The target is a response regulator transcription factor from a Chloroflexota bacterium.

Target sequence: MRKARQEEEAVNQGRLEFKDLVIDLNERRVFHDSSEVLLTHTEFDLLAFLASNAGKVLSREKILNHVWGYEYPIETRVIDVHIRNLRRKIEQDPSHPFFILAVPGIGYRFTSAGKLG

Starting binder sequence: SIVKEILKKLGPKDDKPKKAKLVVDVNGKEVPFFVEYYKKDNKIKIFIDVDDEKLDDKTVDELSKAFDKFLRQ

Predicted starting complex, target first:
């Protein structure tokens, strides 16, 4: 087993960095400007899914299925409510978000701008 | 899941939307959730009867917990 290379790849895959936001997927911790941001389990799962797919538009159905595990065509505002909570916790100005961007009529996208590494 | 159990309880198919109300307890608050099944579209709608964009942050935080409890159980 190539332990050193596997550890580096795991650290790179387990850590997402964007401008002043760091998401540690392995420890399930989030930091903004080096200060830890406390998230619920659902908030972390949602953030991690969006950030792991930075730059891609994720449909509401895809987000619902991934984060909440539902396979049915469900219309609900649960995603929007959790996005509002996330924005309040990680955005400098939640009314003009930098990280989590709405794609009207489709879903959400996490910024690829400011991604480090 | 609780959504699948709701669908089983909505009874025989007809042309009218099937509706159910479920109350979820979140930290001592009863939060009513409305489930509607639209046979023609094979679609489920789950909502609360408030405009969440006009609610304060504390209330939205409670709603997010209620949604999560409802959907994950």
């Amino acid at each position: 087993m190539r332990k050193a290379r596997q550890e580096e790849e795991a650290v790179n895959q387990g850590r997402l960095e964007f401008k002043d936001l760091v998401i540690d997927l392995n420890e399930r911790r989030v930091f903004h400007d080096s200060s830890e941001v406390l998230l619920t389990h659902t908030e972390f799962d949602l953030l991690a899914f969006l950030a792991s797919n930075a730059g891609k538009v994720l449909s509401r159905e895809k987000i619902l299925n991934h984060v909440w595990g539902y396979e049915y065509p469900i219309e609900t505002r649960v995603i929007d409510v959790h996005i509002r909570n996330l924005r309040r916790k990680i955005e400098q100005d939640p009314s003009h978000p930098f990280f989590i961007l709405a794609v009207p009529g489709i879903g959400y996208r996490f910024t690829s701008a400011g991604k480090l590494g | 899941s609780i959504v699948k159990e709701i669908l089983k309880k909505l009874g025989p198919k007809d042309d009218k939307p099937k509706k159910a109300k479920l109350v979820v307890d979140v930290n001592g608050k009863e939060v009513p959730f409305f489930v509607e099944y639209y046979k023609k579209d094979n679609k489920i709608k789950i909502f609360i009867d408030v405009d969440d964009e006009k609610l304060d942050d504390k209330t939205v935080d409670e709603l997010s917990k209620a949604f999560d409890k409802f959907l994950r159980q």

All the structures and binding effects described here were computed, and none was measured in an experiment.

The first variant combined S1→V, K4→Q and I46→T. Near the binder's N-terminus, S1 had rested against the target's Y70 and K4 against its Y72. I46, in the third strand, had touched the target's I74 and made backbone hydrogen bonds to E75 and T76. Predicted affinity fell sharply, so the starting design remained the parent, the best design so far. The variant could not be placed reliably on the target. A polar threonine may suit I74 poorly, but any of the substitutions could have been responsible.

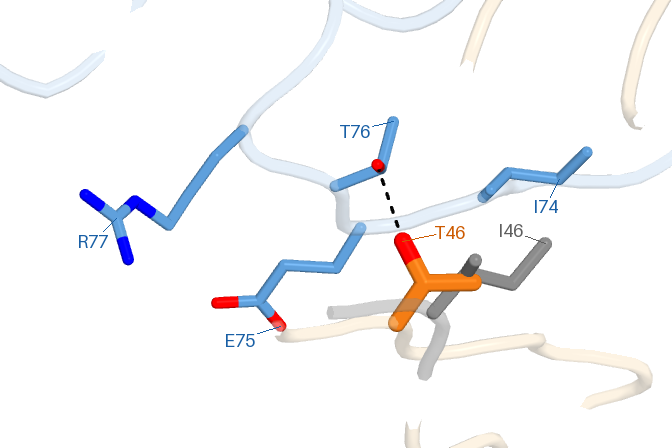
I46→T beside the target's I74, E75, T76 and R77, with the old side chain gray, the new one orange and target residues blue. Each close-up shows one of several predicted models, with close polar atoms joined by dashes; the text counts only contacts that most of the models share.

E53→K reversed the charge of a binder loop residue that had formed a salt bridge with the target's R77. Computed binding hardly moved, and the parent was kept. The lysine made no lasting contact with the target. The bridge was apparently dispensable, perhaps because the binder's neighboring D52 also paired with R77 in the parent.

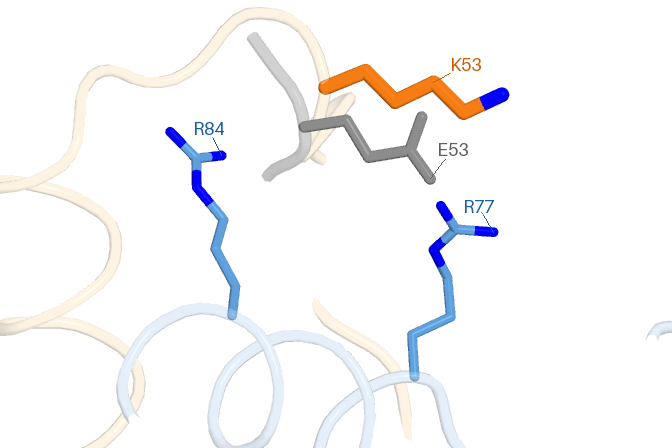
E53→K with the target's R77 and R84.

Next came I2→T and L7→M in the binder's first helix, with L63→F in its second. L7 had leaned on the target's Y72, while I2 only grazed Y70 and L63 only grazed V81. The variant scored below the parent, and its position on the target was uncertain. These hydrophobic residues may help hold the binder's own helices in place, though the contacts did not reveal the cause.

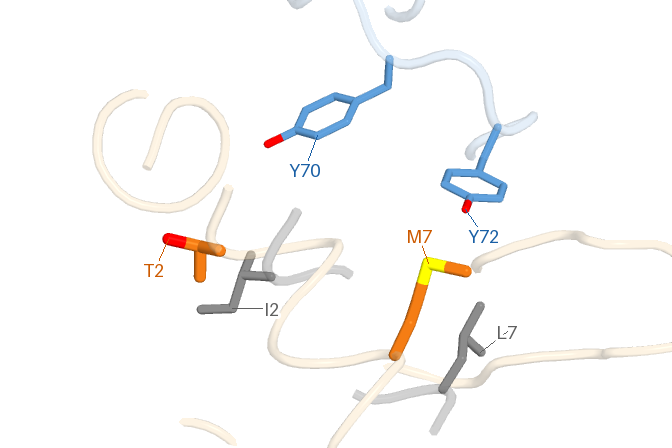
L7→M and I2→T near the target's Y70 and Y72.

N42→M, S64→L and F67→L were tried together. N42, in the third strand, had brushed the target's P73. In the second helix, S64 had sat against the target's H82 and hydrogen-bonded to N85, and F67 had covered V78. The combination was predicted to weaken binding greatly, and no dependable complex emerged. Leucine cannot make the serine's side-chain hydrogen bond or offer the phenylalanine's flat face, and either loss might have mattered.

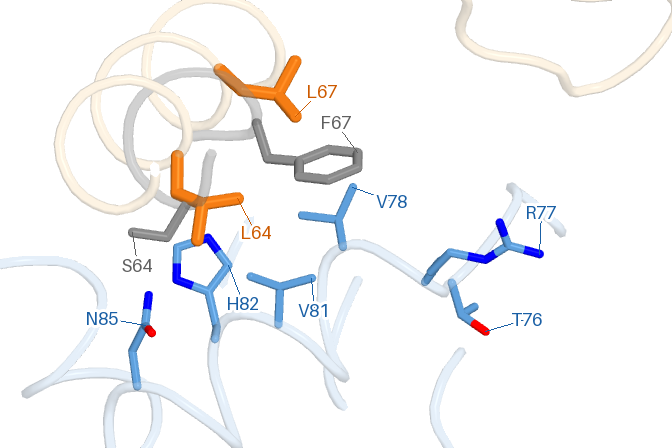
S64→L and F67→L facing the target's V78, V81, H82 and N85.

The following variant carried I44→V, K45→E and L71→K. The binder's I44 had touched the target's Y72 and I74 while pairing its backbone with P73 and E75, and K45 had just reached E75. L71 had nestled among the target's W68, Y70 and V78, with a backbone hydrogen bond to Y70. Computed binding went down steeply, leaving no trustworthy pose. A lysine among those nonpolar side chains would be costly, and a glutamate could repel E75, but neither was tested alone.

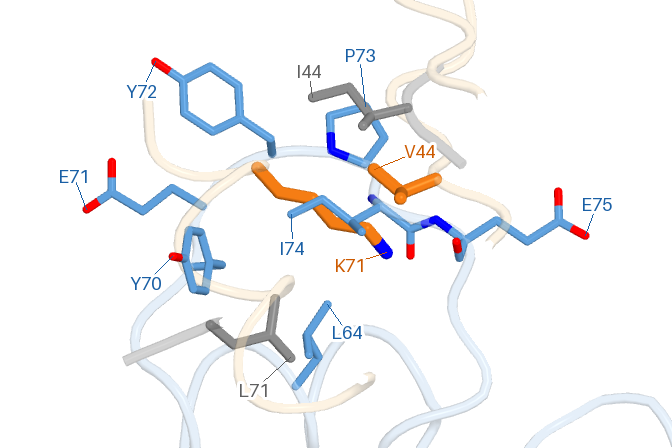
L71→K and I44→V, overlaid on the parent's pose, with the target's Y70, Y72, P73, I74 and E75.

I44→P and L71→M revisited the same strand pairing and nonpolar cluster, joined by V60→E, where the second helix had lain against the target's R84. This set was expected to hurt badly, and the binding mode was unresolved. Proline is a natural suspect, since it lacks the amide hydrogen that a strand donates to its partner, although the other substitutions may have contributed.

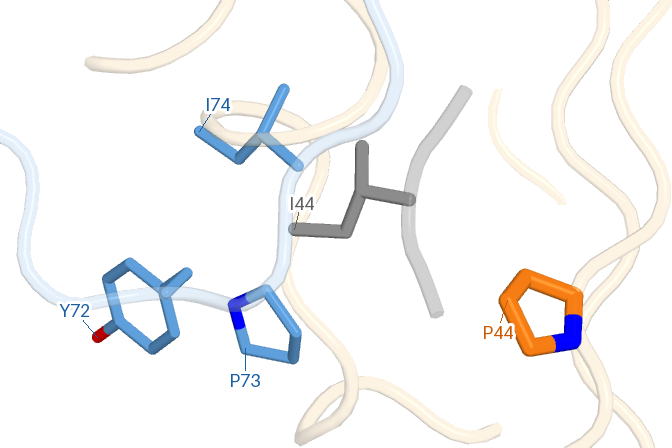
I44→P, overlaid on the parent's pose, beside the target's Y72, P73 and I74.

D56→R altered the loop leading into the binder's second helix, where the aspartate had made only glancing contact with the target's R84. Predicted affinity fell a long way, and the variant found no convincing placement. An added positive charge near R84 may have been repelled. Aspartate also often caps the start of a helix, so it may have been supporting the binder's own shape.

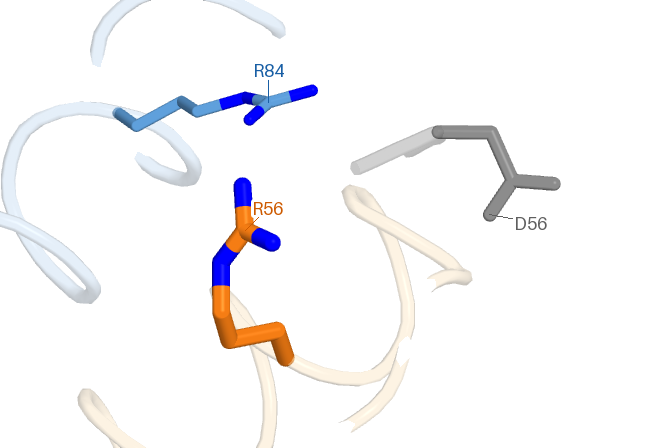
D56→R, overlaid on the parent's pose, near the target's R84.

F67→Y added a hydroxyl to the second-helix ring that had rested on the target's V78. The variant scored far above the parent and took its place. The tyrosine lay against the target's R77 and V81 as well as V78. The gain probably came from covering more of this surface, with a polar tip suited to the edge of a hydrophobic patch. No hydrogen bond from the hydroxyl to the target was evident.

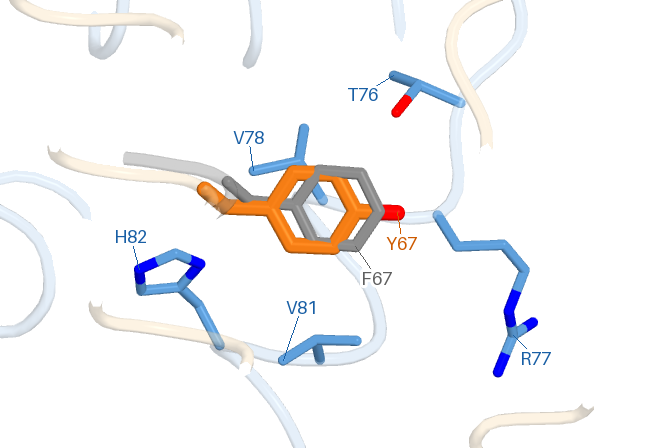
F67→Y among the target's T76, R77, V78, V81 and H82.

In the new parent, Y67→G removed the side chain that spanned the target's R77, V78 and V81. This was predicted to weaken binding severely. Glycine scarcely reached V78, and although the binder's S64 gained a backbone hydrogen bond to H82, other contacts vanished: I44 with the target's I74, D52 with V81, and E53 with R77. The ring seemed to steady the wider interface, and flexible glycine may also have loosened the helix.

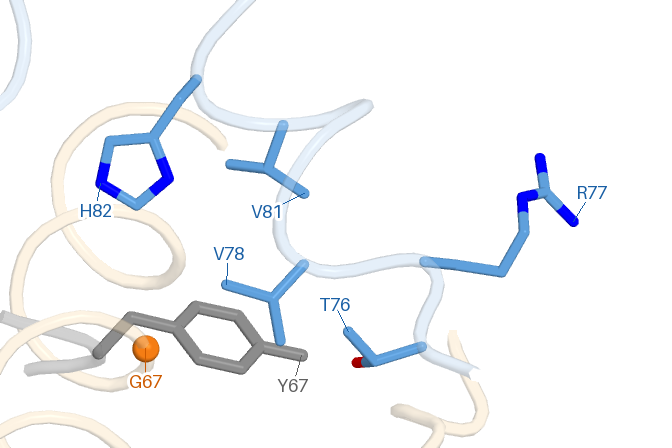
Y67→G with the target's T76, R77, V78, V81 and H82.

Another variant brought together D52→E, V60→M and R72→K. The binder's D52 had bridged to the target's R77, touched V81 and hydrogen-bonded to R84 through the backbone, while V60 had contacted V81 and R84. R72, ending the second helix, had formed a salt bridge with the target's D45, bonded to the V67 backbone and leaned on W68. Computed binding went down.

E52 kept its bridge but left V81, and M60 added a backbone hydrogen bond to the target's N85. K72 gained a bond to T42 but lost the D45 bridge. The binder's E53 and D57 also lost their bridges to R77 and R84, so weaker charge pairing overall may explain the decline.

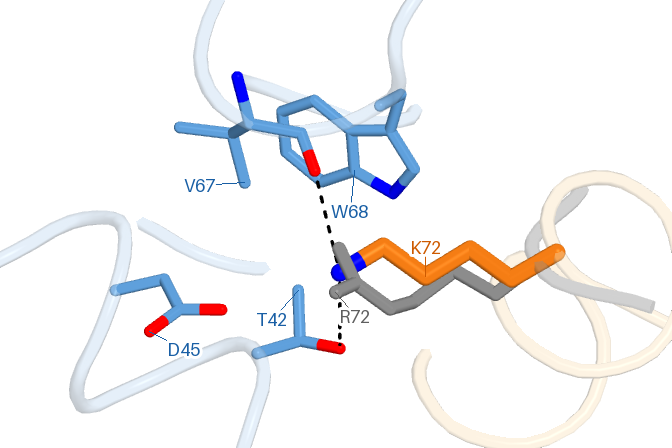
R72→K beside the target's T42, D45, V67 and W68.

I44→V and I46→V trimmed the strand residues that had flanked the target's I74, while V60→M lengthened the side chain over its V81 and R84. Predicted affinity stayed about level, and the parent stood. V44 preserved its contacts, whereas V46 lost touch with I74 and T76 but stayed paired with E75. M60 again bonded to N85, and the binder's D52 slipped off V81. Valine favors strands, which may be why the backbone pairing survived.

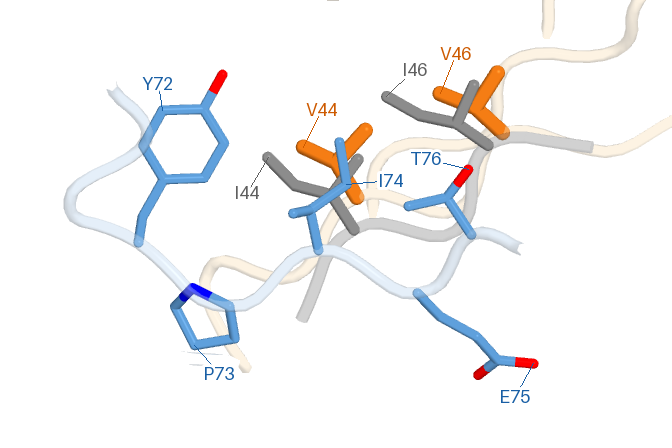
I44→V and I46→V along the target's Y72, P73, I74, E75 and T76.

D52→E, E53→R and D57→E changed the binder's acidic patch. D52 and E53 had both paired with the target's R77, and D57, early in the second helix, had bridged to R84 and rested against R88. The variant was expected to hurt binding. All of these salt bridges disappeared: E52 retained V81 and its backbone bond to R84, R53 merely skimmed R84, and E57 still touched R88. A charge reversal at 53 had been tolerated alone, so losing the bridges together was the likelier problem.

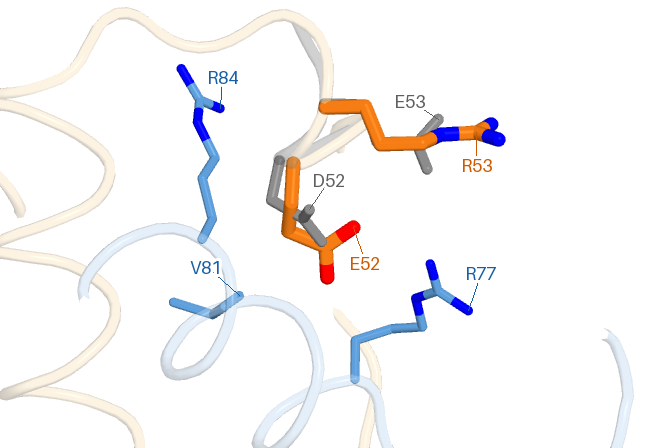
D52→E and E53→R near the target's R77, V81 and R84.

N42→L, D56→Q and D61→N came next. The binder's N42 and D56 had lightly touched the target's P73 and R84, respectively, and D61 in the second helix had bridged to R88 while sitting near the like-charged E43. The variant scored far below the parent, with no reliable bound arrangement. It removed negative charge opposite the target's arginines and again replaced the possible helix cap, but these effects could not be separated.

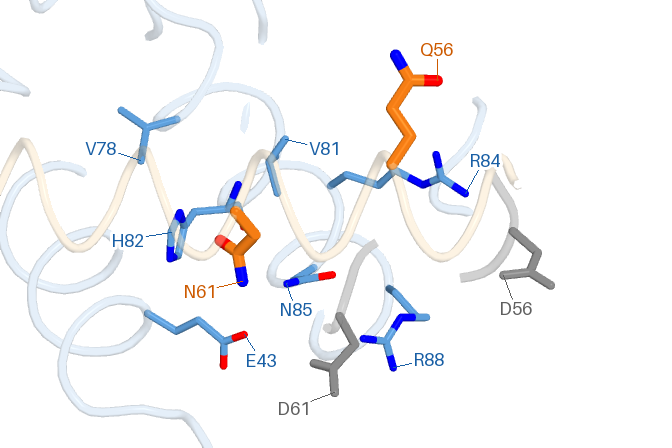
D61→N and D56→Q, overlaid on the parent's pose, with the target's E43, R84, N85 and R88.

V3→D, L63→Y and S64→H involved both binder helices. V3 had lain against the target's Y70, L63 had been at the fringe of V81, and S64 had met H82 and N85. Predicted affinity fell heavily, and the model could not settle on a complex. Plausibly, aspartate was a poor partner for the aromatic Y70, or the larger rings crowded the second helix against the target.

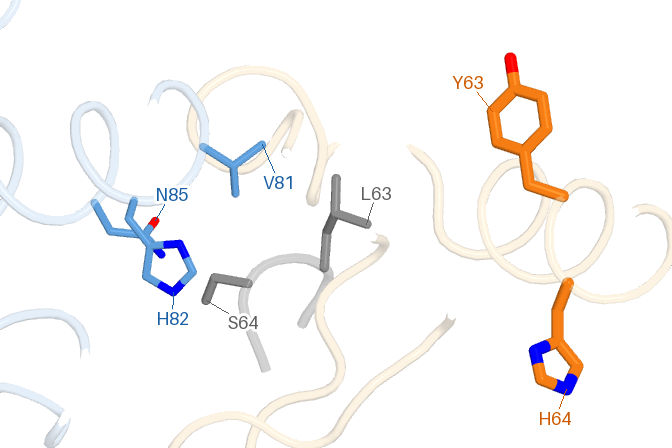
S64→H and L63→Y, overlaid on the parent's pose, facing the target's V81, H82 and N85.

Y37→N, in the binder's second strand and without steady target contact, was combined with E53→D and D61→S. The latter positions had bridged to the target's R77 and R88. Computed binding was essentially unchanged, so the parent was retained. N37 stayed clear of the target, D53 kept the R77 bridge, and S61 only brushed N85 and R88. Losing the R88 bridge may have been offset by relief from repulsion with the target's E43.

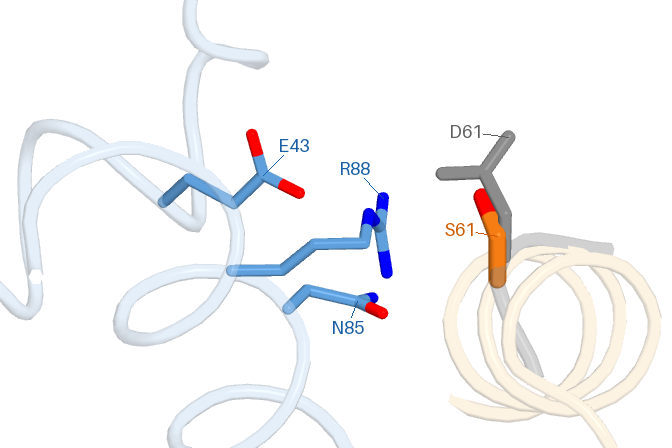
D61→S with the target's E43, N85 and R88.

D56→I, Y67→E and R72→H replaced the binder's loop aspartate near the target's R84, the ring over its R77, V78 and V81, and the arginine that engaged its D45, V67 and W68. The set was predicted to weaken binding drastically, and no credible pose was found. Each substitution had a possible cost: isoleucine caps helices poorly, glutamate puts charge against valines, and histidine is shorter than arginine and mostly neutral.

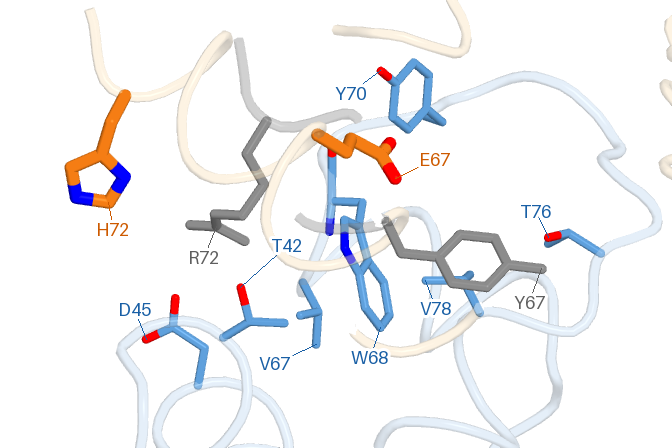
R72→H and Y67→E, overlaid on the parent's pose, with the target's T42, D45, V67, W68 and V78.

K45→Y, D56→E and S64→W were made together. In the parent, K45 had lain along the target's E75, D56 at the edge of R84, and S64 against H82 and N85. Computed binding went down by a wide margin, with the placement left in doubt. Tryptophan was probably too large for the serine's space. Position 56 kept its charge this time, but the accompanying substitutions hid whether that was enough.

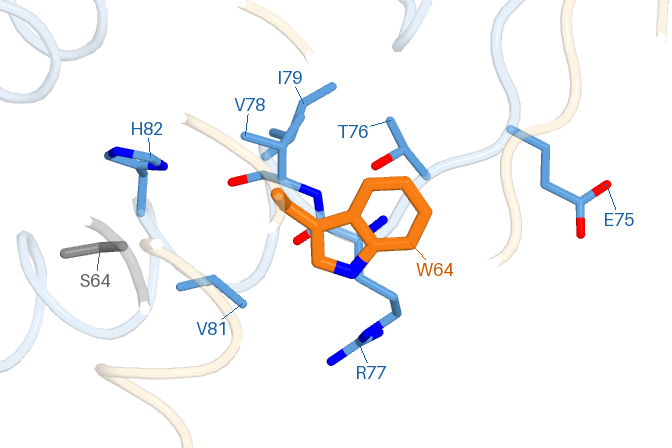
S64→W, overlaid on the parent's pose, near the target's V78, V81 and H82.

D57→N, V60→I and D68→E all fell in the second helix. D57 had engaged the target's R84 and R88, V60 had touched V81 and R84, and D68 had hydrogen-bonded to T42 and H82. The variant scored below the parent. N57 lost the R84 bridge, I60 kept the valine's contacts, and E68 bonded to the target's T42 and W68 but no longer to H82. The binder's I44 also left I74, D52 left V81, and E53 lost its R77 bridge, suggesting a shift across the interface.

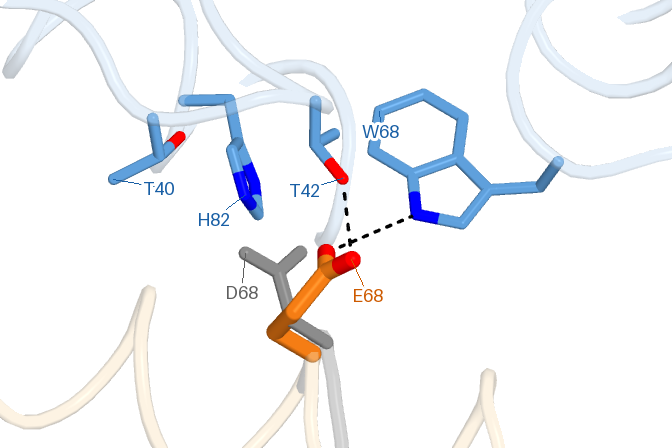
D68→E among the target's T40, T42, W68 and H82.

V24→F, K45→V and I46→V changed the binder's sheet. V24, in the first strand, had made no steady target contact. K45 had rested on the target's E75, and I46 had touched I74 and made backbone bonds to E75 and T76. Predicted affinity rose, and this variant became the parent.

F24 remained out of contact, V45 still met E75, and V46 kept I74 and the E75 pairing while losing the bond to T76. The binder's K4 gained contact with the target's Y70. These small differences did not explain the gain. Valine at 45 may have firmed up the strand, or phenylalanine may have filled out the binder's core, but neither was isolated.

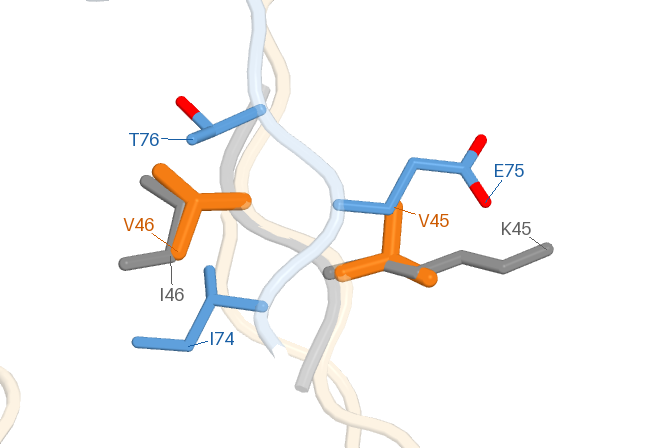
I46→V and K45→V beside the target's I74, E75 and T76.

That variant was the best overall, carrying V24→F, K45→V, I46→V and F67→Y. It scored far above the starting design, and its interface was predicted with confidence.

Final binder sequence: SIVKEILKKLGPKDDKPKKAKLVFDVNGKEVPFFVEYYKKDNKIVVFIDVDDEKLDDKTVDELSKAYDKFLRQ

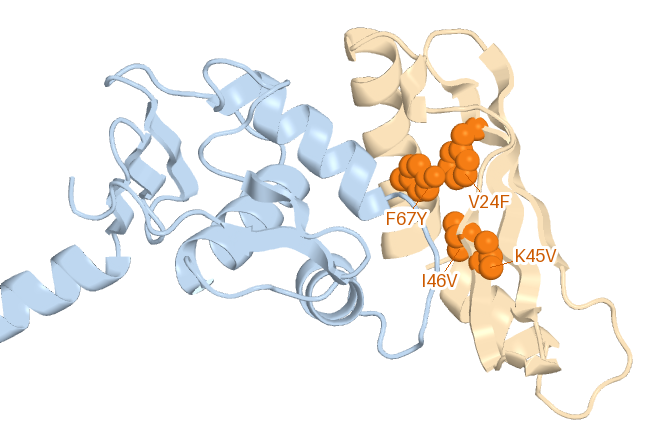
The final complex, with the target pale blue, the binder pale orange and side chains that differ from the start as orange spheres.

For this target, the predictions favor an aromatic side chain at binder position 67, over the target's V78 and V81. Tyrosine there gave the only gain traced to a single substitution. They also favor a strand that pairs with the target's P73 and E75, with isoleucine or valine at binder positions 44 and 46 against I74. The best design kept V3, L7 and L71 against the target's Y70 and Y72, although those positions were only ever changed in combination.

Around that core, the predictions favor keeping the binder's D52 and D57 opposite the target's R77 and R84, D56 in the loop, a small polar S64 by H82 and N85, D68 by T42, and R72 reaching D45. Much of this also rests on combined substitutions, while binder positions 53 and 61 appeared more forgiving. The clearest things to avoid are glycine at 67 and arginine at 56. Bulk at 64, proline in the pairing strand, charge against the nonpolar patches and the loss of several salt bridges at once also went with weaker predicted binding.